Nanobody changes against a Herbidospora alpha/beta fold hydrolase

The target was an alpha/beta fold hydrolase from Herbidospora, possibly a single domain of the full protein. The site spanned helices and loops and mixed hydrophobic side chains with charged ones. All structures and outcomes here came from computation, not laboratory measurement.

Target sequence: MMITTSRDGTTLAYDRVGEGPPVIVVLGVFNERAAGLPLAEALADHFTVFVYDRRGRGGSGEVALPYRIADEVDDLKAMIEAAGGEAAVFGYSSGGLLALKALLDGARITRLALYEPPYQNENPSPADHAGHLTELVSQGRREEAVEYFQLKIIGMPPHMVEEAKNAPFWRRLEALAPSSVYDALLVTDRELPDQLAALRPPPTLVLDGAASPDRLRGMVGALGTAVAGAHVVALDGQTHTIDPEVTGPIVRAFFTG

Starting nanobody (VHH): DVQLVESGGGLVQAGGSLRLSCAASGFSSGDPGMYWGRQAPGKGREWVSGIDLIYGDIAYAKSVKGRFTISRDNAKNTLYLQMNNLKPEDTALYYCARGGLTAYPILYWGQGTQVTVSS

A model of the two together, with the target as the first chain:
């Protein structure tokens, strides 16, 4: 485990594997850096891969109040500096939206790969999800915060949420509830669609799991249309879970360029 | 298609031991979590134990901690539950589950294997 420091002084914990051109993995909601290691190992023969804990998670420093997407953008910029000043970026789920916000703010991203980004920003919910989550988290109501995220932001069927609440992994989700506010901000950011329309992005790959729920596939396709020149690839049999044996070779070829 | 097949259940006297197995197929190598749950007659399903090789978590329900041991053979994609010092209250249909800690946790369940502990 290695550390670097963000612009605001927040510690960022990360792992570095392999040798070669730098790649940074940006994870989604409820992920800690270990979730990125299987993909990182699949890329390590060709790349130096950096996988970090986003703020409020694992070995990284706490969330900052008020919650600002700009703070997490600064975190990713600090990771790019730790990687040598520029890097390719692999963004998983909402981590892909974070990578796009960083790119829009001048982060030196050489190639961008996005795995199933949940781009719902063109028709955002009128509800203040981030505000409601902030209230629940500030009151220590973490079970309710995770449940809210799953029901209202992800749109999981209620019976699946009830099963998850009783699972051994639920406590890990509760531990990450404060950080989930950043993901709520990302998926409800009303500025992002207009910002993407003006963006001149680096080479961009969008991965679409063909076995994922239709709602998610629609959001992934919408992002593919919103990012100029993005190449959308449907992955037969794949879902929101990354299979490094399928995704690794594709991302490796794309990042090699 | 995904499948989970439990085996190893049976009738055992209190204080005895059983080892349950769960063979998994059709799953992505990236799915990190495997779990055991159980359902006693007339009761709701409860979690027994879980293992997550990505985060390194191993968890047990309070009622089984110290008596049950979860393990996984990655080469065979098989989950085990070693149950020692069994009690009549451990009588239940034991289920294997897989899935977990993605942003969209989808859980898959097996058909179950019956464990009956006589007093």
């Amino acid at each position: 485990m290695m550390i670097t420091t963000s612009r605001d002084g927040t510690t960022l914990a990360y792992d570095r594997v392999g040798e070669g051109p730098p790649v940074i993995v940006v994870l989604g909601v409820f992920n800690e850096r270990a979730a990125g290691l299987p993909l990182a190992e699949a890329l390590a023969d060709h790349f130096t891969v950096f996988v970090y804990d986003r703020r409020g998670r694992g070995g990284s420093g706490e969330v900052a109040l008020p919650y600002r997407i700009a703070d997490e953008v600064d975190d990713l910029k600090a990771m790019i500096e730790a990687a040598g000043g520029e890097a390719a970026v692999f963004g998983y789920s909402s981590g892909g939206l974070l990578a796009l916000k960083a790119l829009l703010d001048g982060a030196r991203i050489t190639r961008l790969a996005l795995y199933e980004p949940p781009y719902q920003n063109e028709n955002p919910s009128p509800a203040d999800h981030a505000g409601h989550l902030t209230e629940l988290v500030s009151q220590g109501r973490r079970e309710e915060a995770v449940e809210y995220f799953q029901l209202k932001i992800i749109g999981m069927p209620p019976h699946m949420v009830e099963e998850a609440k009783n699972a051994p992994f639920w406590r890990r989700l509760e531990a990450l509830a404060p950080s989930s506010v950043y993901d709520a901000l990302l998926v409800t950011d009303r500025e992002l669609p207009d910002q993407l329309a003006a963006l001149r992005p680096p080479p961009t790959l969008v991965l679409d799991g063909a076995a994922s729920p239709d709602r998610l596939r629609g959001m992934v396709g919408a992002l593919g249309t919103a990012v100029a020149g993005a190449h959308v690839v449907a992955l037969d049999g794949q879902t929101h879970t990354i299979d490094p044996e399928v995704t690794g070779p594709i991302v490796r070829a794309f990042f090699t360029g | 298609d995904v499948q989970l097949v439990e085996s190893g259940g049976g009738l055992v006297q209190a204080g005895g031991s059983l080892r349950l197995s769960c063979a998994a197929s059709g799953f992505s190598s990236g799915d990190p979590g495997m779990y055991w749950g159980r359902q006693a007659p007339g009761k709701g399903r409860e979690w027994v134990s879980g293992i997550d090789l990505i985060y390194g978590d191993i968890a047990y329900a309070k009622s089984v901690k110290g008596r049950f041991t979860i393990s996984r053979d990655n080469a065979k994609n098989t989950l085990y539950l070693q149950m020692n010092n069994l009690k009549p209250e451990d009588t239940a249909l034991y289920y294997c589950a897989r899935g977990g800690l993605t942003a969209y946790p989808i859980l898959y369940w097996g058909q179950g294997t019956q464990v009956t502990v006589s007093s």

Numbering is sequential along each chain, not by an antibody scheme. In the starting model, the binder's CDR1 met target D243, CDR2 lay against target E32, A34, A35 and R172, and CDR3 reached target I154, M156, F169 and T241. Each trial changed the best binder so far, called the parent sequence, and was compared with it.

1. T102I ranked far worse. Binder T102, in CDR3, had rested against target T241, and isoleucine replaced its hydroxyl with extra hydrocarbon. The variant could not be placed reliably on the target, so its contacts were unknown.

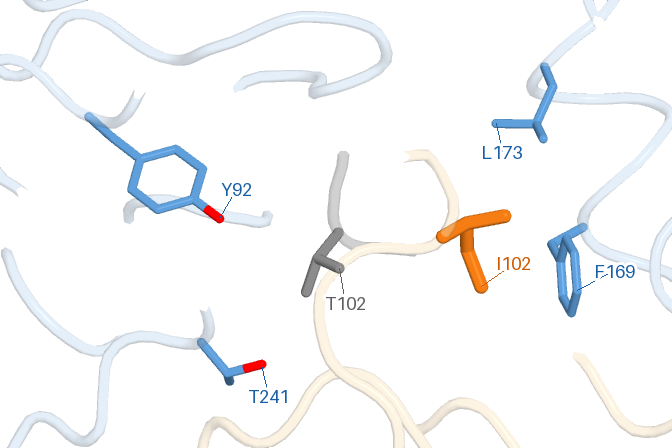
Binder T102I with target Y92, F169, L173 and T241, showing the old side chain in gray, the new one in orange and target residues in blue. Each close-up shows one of several predicted models, with close polar atoms joined by dashes; some don't hold up in repeat predictions, and the text doesn't count them.

2. S28M+Y55L+T102S gave a large predicted loss. In CDR1, S28 had contacted target D243, while CDR2's Y55 had hydrogen-bonded to the target E32 backbone and lain against target A34, A35 and R172. Leucine cannot form that side-chain bond, but with T102 also changed and no dependable complex, the cause was not isolated.

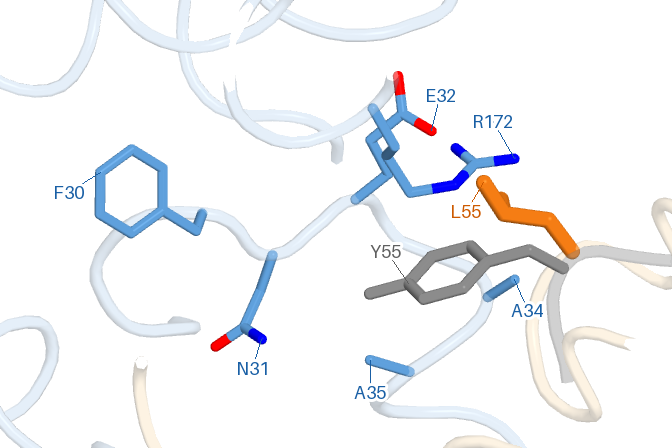
Binder Y55L, overlaid on the parent's pose, near target E32, A34, A35 and R172.

3. With I58T, predicted binding was weaker. This CDR2 residue had no consistent target contact, and the variant's placement was uncertain, so contacts did not explain the loss.

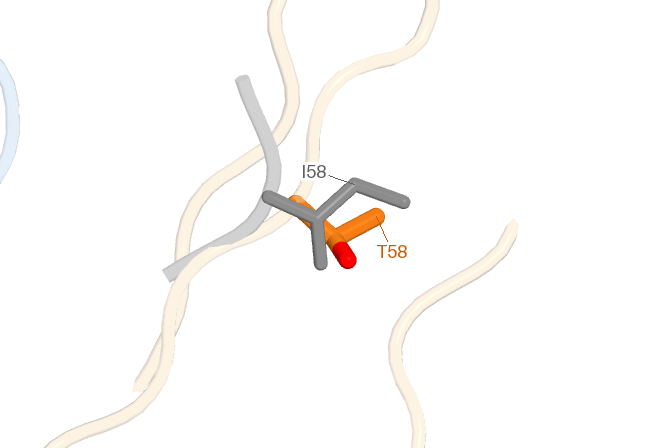
Binder I58T, overlaid on the parent's pose, with no target residue close enough to draw.

4. T102Y made the modelled interaction much weaker. A large aromatic ring replaced the small side chain beside target T241, and no trustworthy pose emerged. Together with trial 1, this suggested that position 102 was sensitive to replacement in the starting loop.

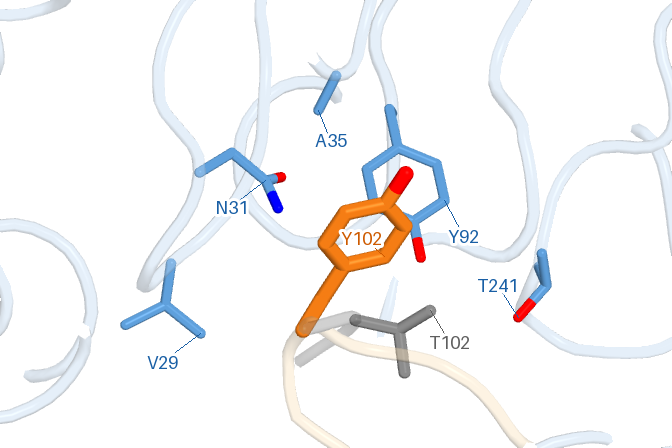
Binder T102Y with target V29, N31, A35, Y92 and T241.

5. A103F ranked worse. The CDR3 alanine had only grazed target V29 and I154, whereas phenylalanine packed against both and target H240. Elsewhere, binder A59 and P105 gained contacts, but binder S29 lost its hydrogen bond to target D243 and binder L107 left target E163. The ring may have filled local space at the expense of the wider fit.

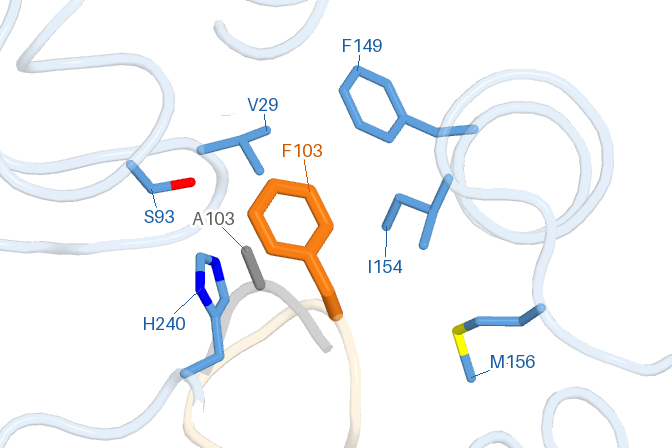
Binder A103F among target V29, I154, M156 and H240.

6. For G30M+Y55Q+Y104I, predicted binding was much weaker. G30 in CDR1 had lightly touched target T241, I242 and P244, and Y104 in CDR3 had lain against target I154, M156 and P213. Removing the rings of binder Y55 and Y104 plausibly cost packing, although the variant had no reliable pose and the effects could not be separated.

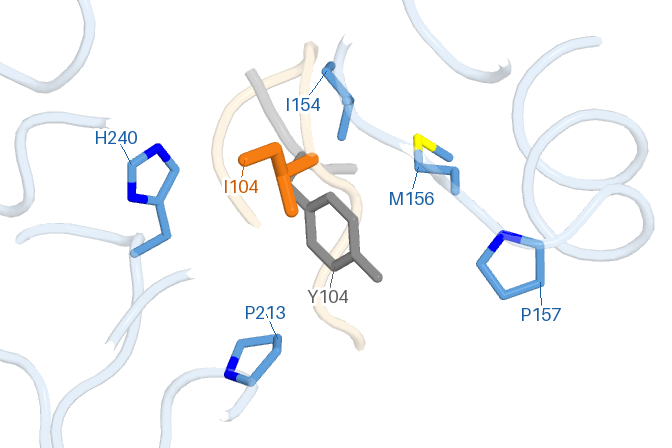
Binder Y104I with target I154, M156, P213 and H240.

7. T102N brought a large predicted loss. Asparagine kept a polar group at the position that had met target T241, yet the binder's placement became uncertain. Polarity alone was apparently no substitute for threonine.

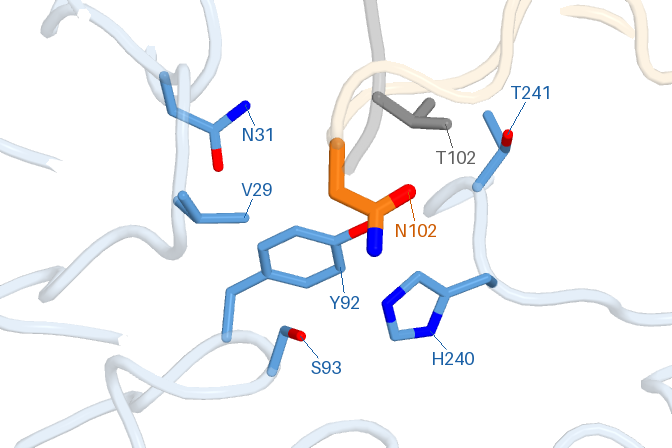
Binder T102N near target Y92, S93, H240 and T241.

8. D31T left the ranking essentially unchanged and was not kept. Both CDR1 side chains only brushed target T241, suggesting that the charge mattered little. Binder A59 gained contact with target P168, while the binder's S29 and L107 lost their links to target D243 and E163.

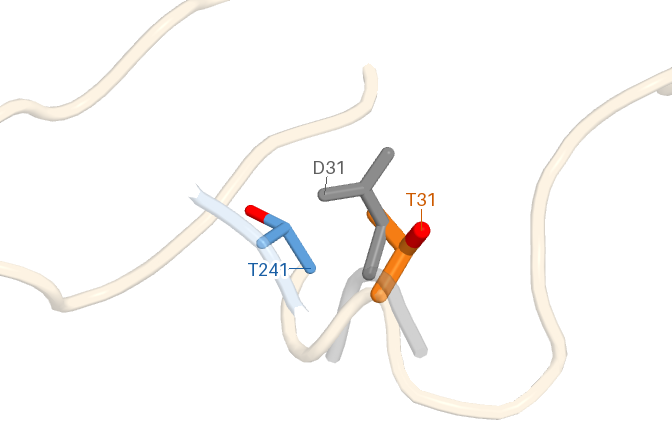
Binder D31T beside target T241.

9. S29I+G30A+D57I weakened the modelled interaction. It removed the hydrogen bond from binder S29 to target D243 and the salt bridge from CDR2's D57 to target R172. The binder adopted a different pose, with A30 on target A167, I57 on target P213 and H240, and I29 without a steady partner. The lost polar pairs may have helped set the original orientation.

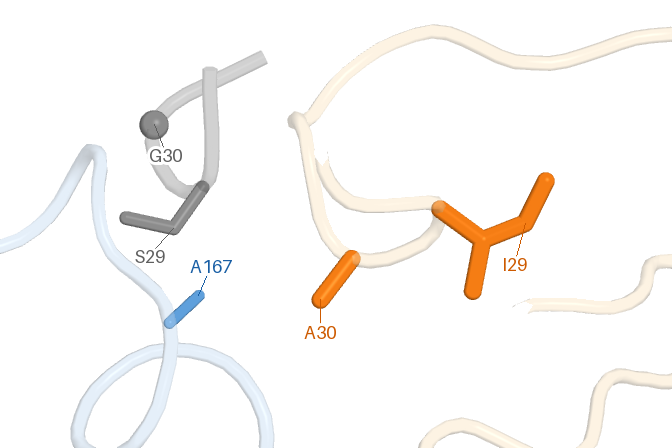
Binder G30A and S29I near target A167, with the old binder overlaid on the new pose.

10. Y55N ranked far worse. This time the tyrosine alone was replaced, and no convincing complex was predicted. Asparagine can form hydrogen bonds, but it was probably too short to reach the target E32 backbone while also covering target A34, A35 and R172.

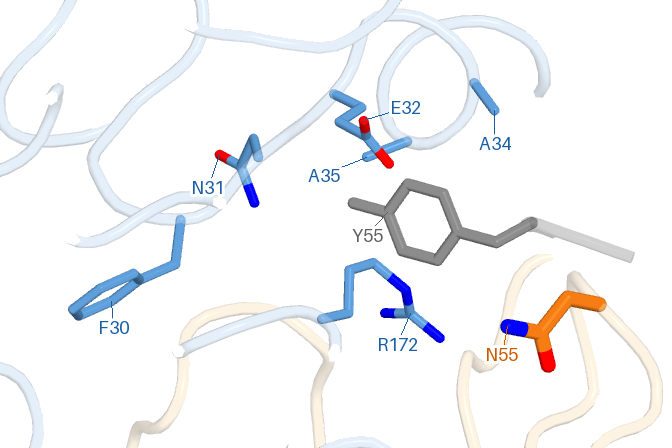
Binder Y55N with target E32, A34, A35 and R172.

11. D57L produced a predicted loss. Leucine resembles aspartate in shape but lacks the charge that had paired with target R172. The variant's pose was unreliable, though the result agreed with trial 9 in suggesting that the salt bridge mattered.

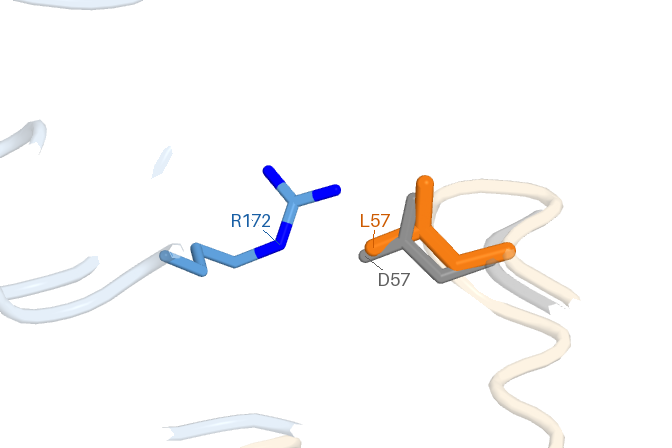
Binder D57L, overlaid on the parent's pose, beside target R172.

12. G100A ranked better and entered the parent sequence. The CDR3 glycine had skimmed target F169, and alanine only skimmed target T241, but the surrounding interface shifted. Binder D52 and D57 gained packing on target F169 as binder P105 lost it, and framework W47 moved its hydrogen bond from the backbone of target N166 to that of E163. Binder S29 lost its bond to target D243, and binder T102 now lay against target L173. Alanine restricts backbone freedom, so the benefit may have come from loop shape.

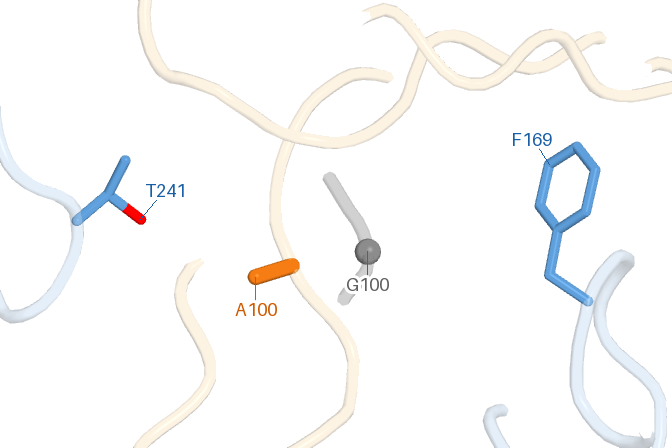
Binder G100A with target F169 and T241.

13. With S28N+T102I+A103I, predicted binding was stronger, and all three changes were carried forward. Binder N28 stayed against target D243. Binder I102 kept the contact with target L173, added target F30 and F169, and hydrogen-bonded through its backbone to target Q150. Binder I103 packed against target V29, I154 and H240, where alanine had made little contact, while framework W47 lost its bond to target E163. Fuller hydrophobic packing was a plausible cause, but no change was isolated. T102I had ranked far worse alone in trial 1, so its effect seemed to depend on G100A, the accompanying changes, or both.

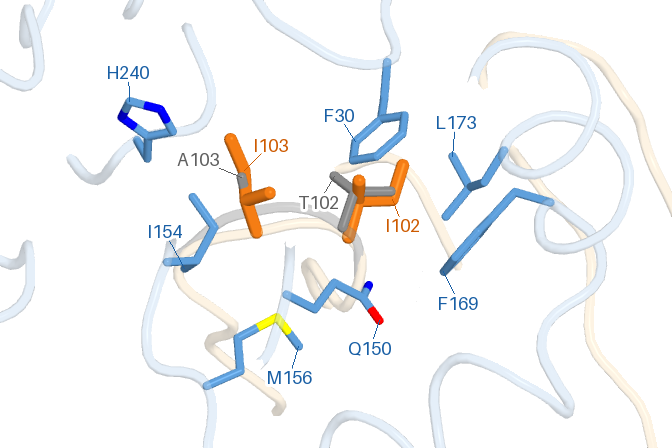
Binder T102I and A103I among target F30, Q150, I154, F169, L173 and H240.

14. I106Y weakened the modelled interaction sharply. This CDR3 isoleucine had sat against target T239. The longer, flatter tyrosine may not have fitted there, but no reliable pose was available to confirm it.

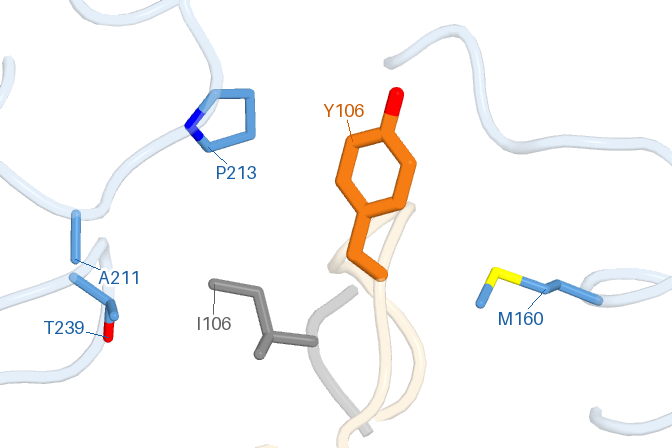
Binder I106Y with target M160, A211, P213 and T239.

15. I103W caused a large predicted loss. Tryptophan still met target V29, I154 and H240, but binder I102 lost its backbone bond to target Q150, and binder Y104 exchanged target I154 and L216 for P213. As with phenylalanine in trial 5, an aromatic side chain here seemed to unsettle other contacts.

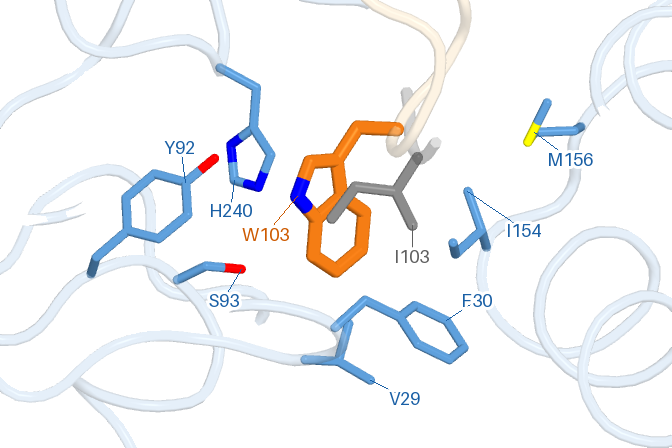
Binder I103W among target V29, F30, I154 and H240.

16. M34E gave a predicted gain and was kept. Neither methionine nor glutamate at this CDR1 position had a persistent target contact, so the contacts left the gain unexplained.

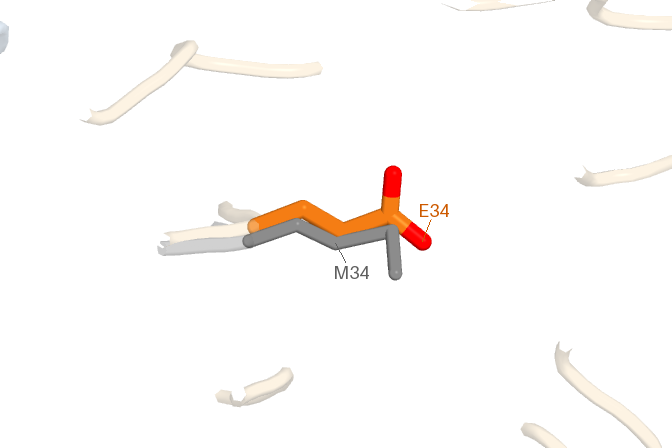
Binder M34E, with no target residue close enough to draw.

The best design overall carried S28N+M34E+G100A+T102I+A103I. It ranked far better than the start, and its interface was predicted with confidence.

Final nanobody: DVQLVESGGGLVQAGGSLRLSCAASGFNSGDPGEYWGRQAPGKGREWVSGIDLIYGDIAYAKSVKGRFTISRDNAKNTLYLQMNNLKPEDTALYYCARGALIIYPILYWGQGTQVTVSS

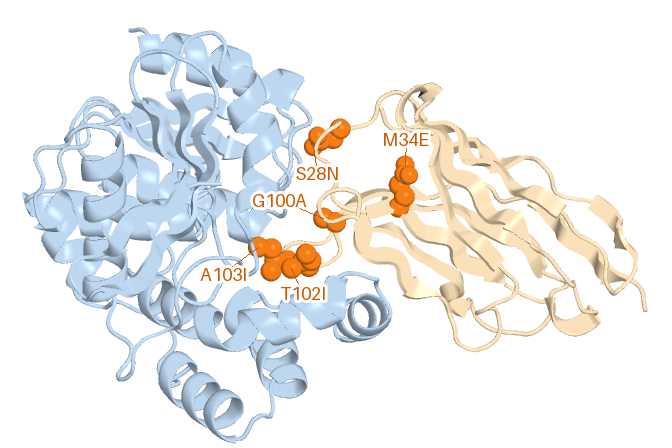
The whole final complex, with the target in pale blue, the binder in pale orange and side chains that differ from the start as orange spheres.

Against this target, the predictions favored a hydrophobic CDR3 with closely fitted side chains. Binder L101 and I102 covered target F169, with I102 also reaching target F30 and L173, and binder I103 met target V29, I154 and H240. Binder Y104 lay on target I154, L216 and H240, P105 on target M156 and M160, and I106 on target T239. Alanine at binder position 100 and glutamate at 34 helped, apparently indirectly.

Beside that patch, the predictions favored tyrosine at binder position 55, for packing and its bond to the target E32 backbone, and aspartate at 57 opposite target R172. Binder N28 supplied a hydrogen bond to the target T241 backbone in the final model, though it was never tested alone. The binder changes to avoid were aromatics at 103, tyrosine at 106, loss of the ring at 55 or the charge at 57, threonine at 58, and replacing T102 by itself in the starting loop.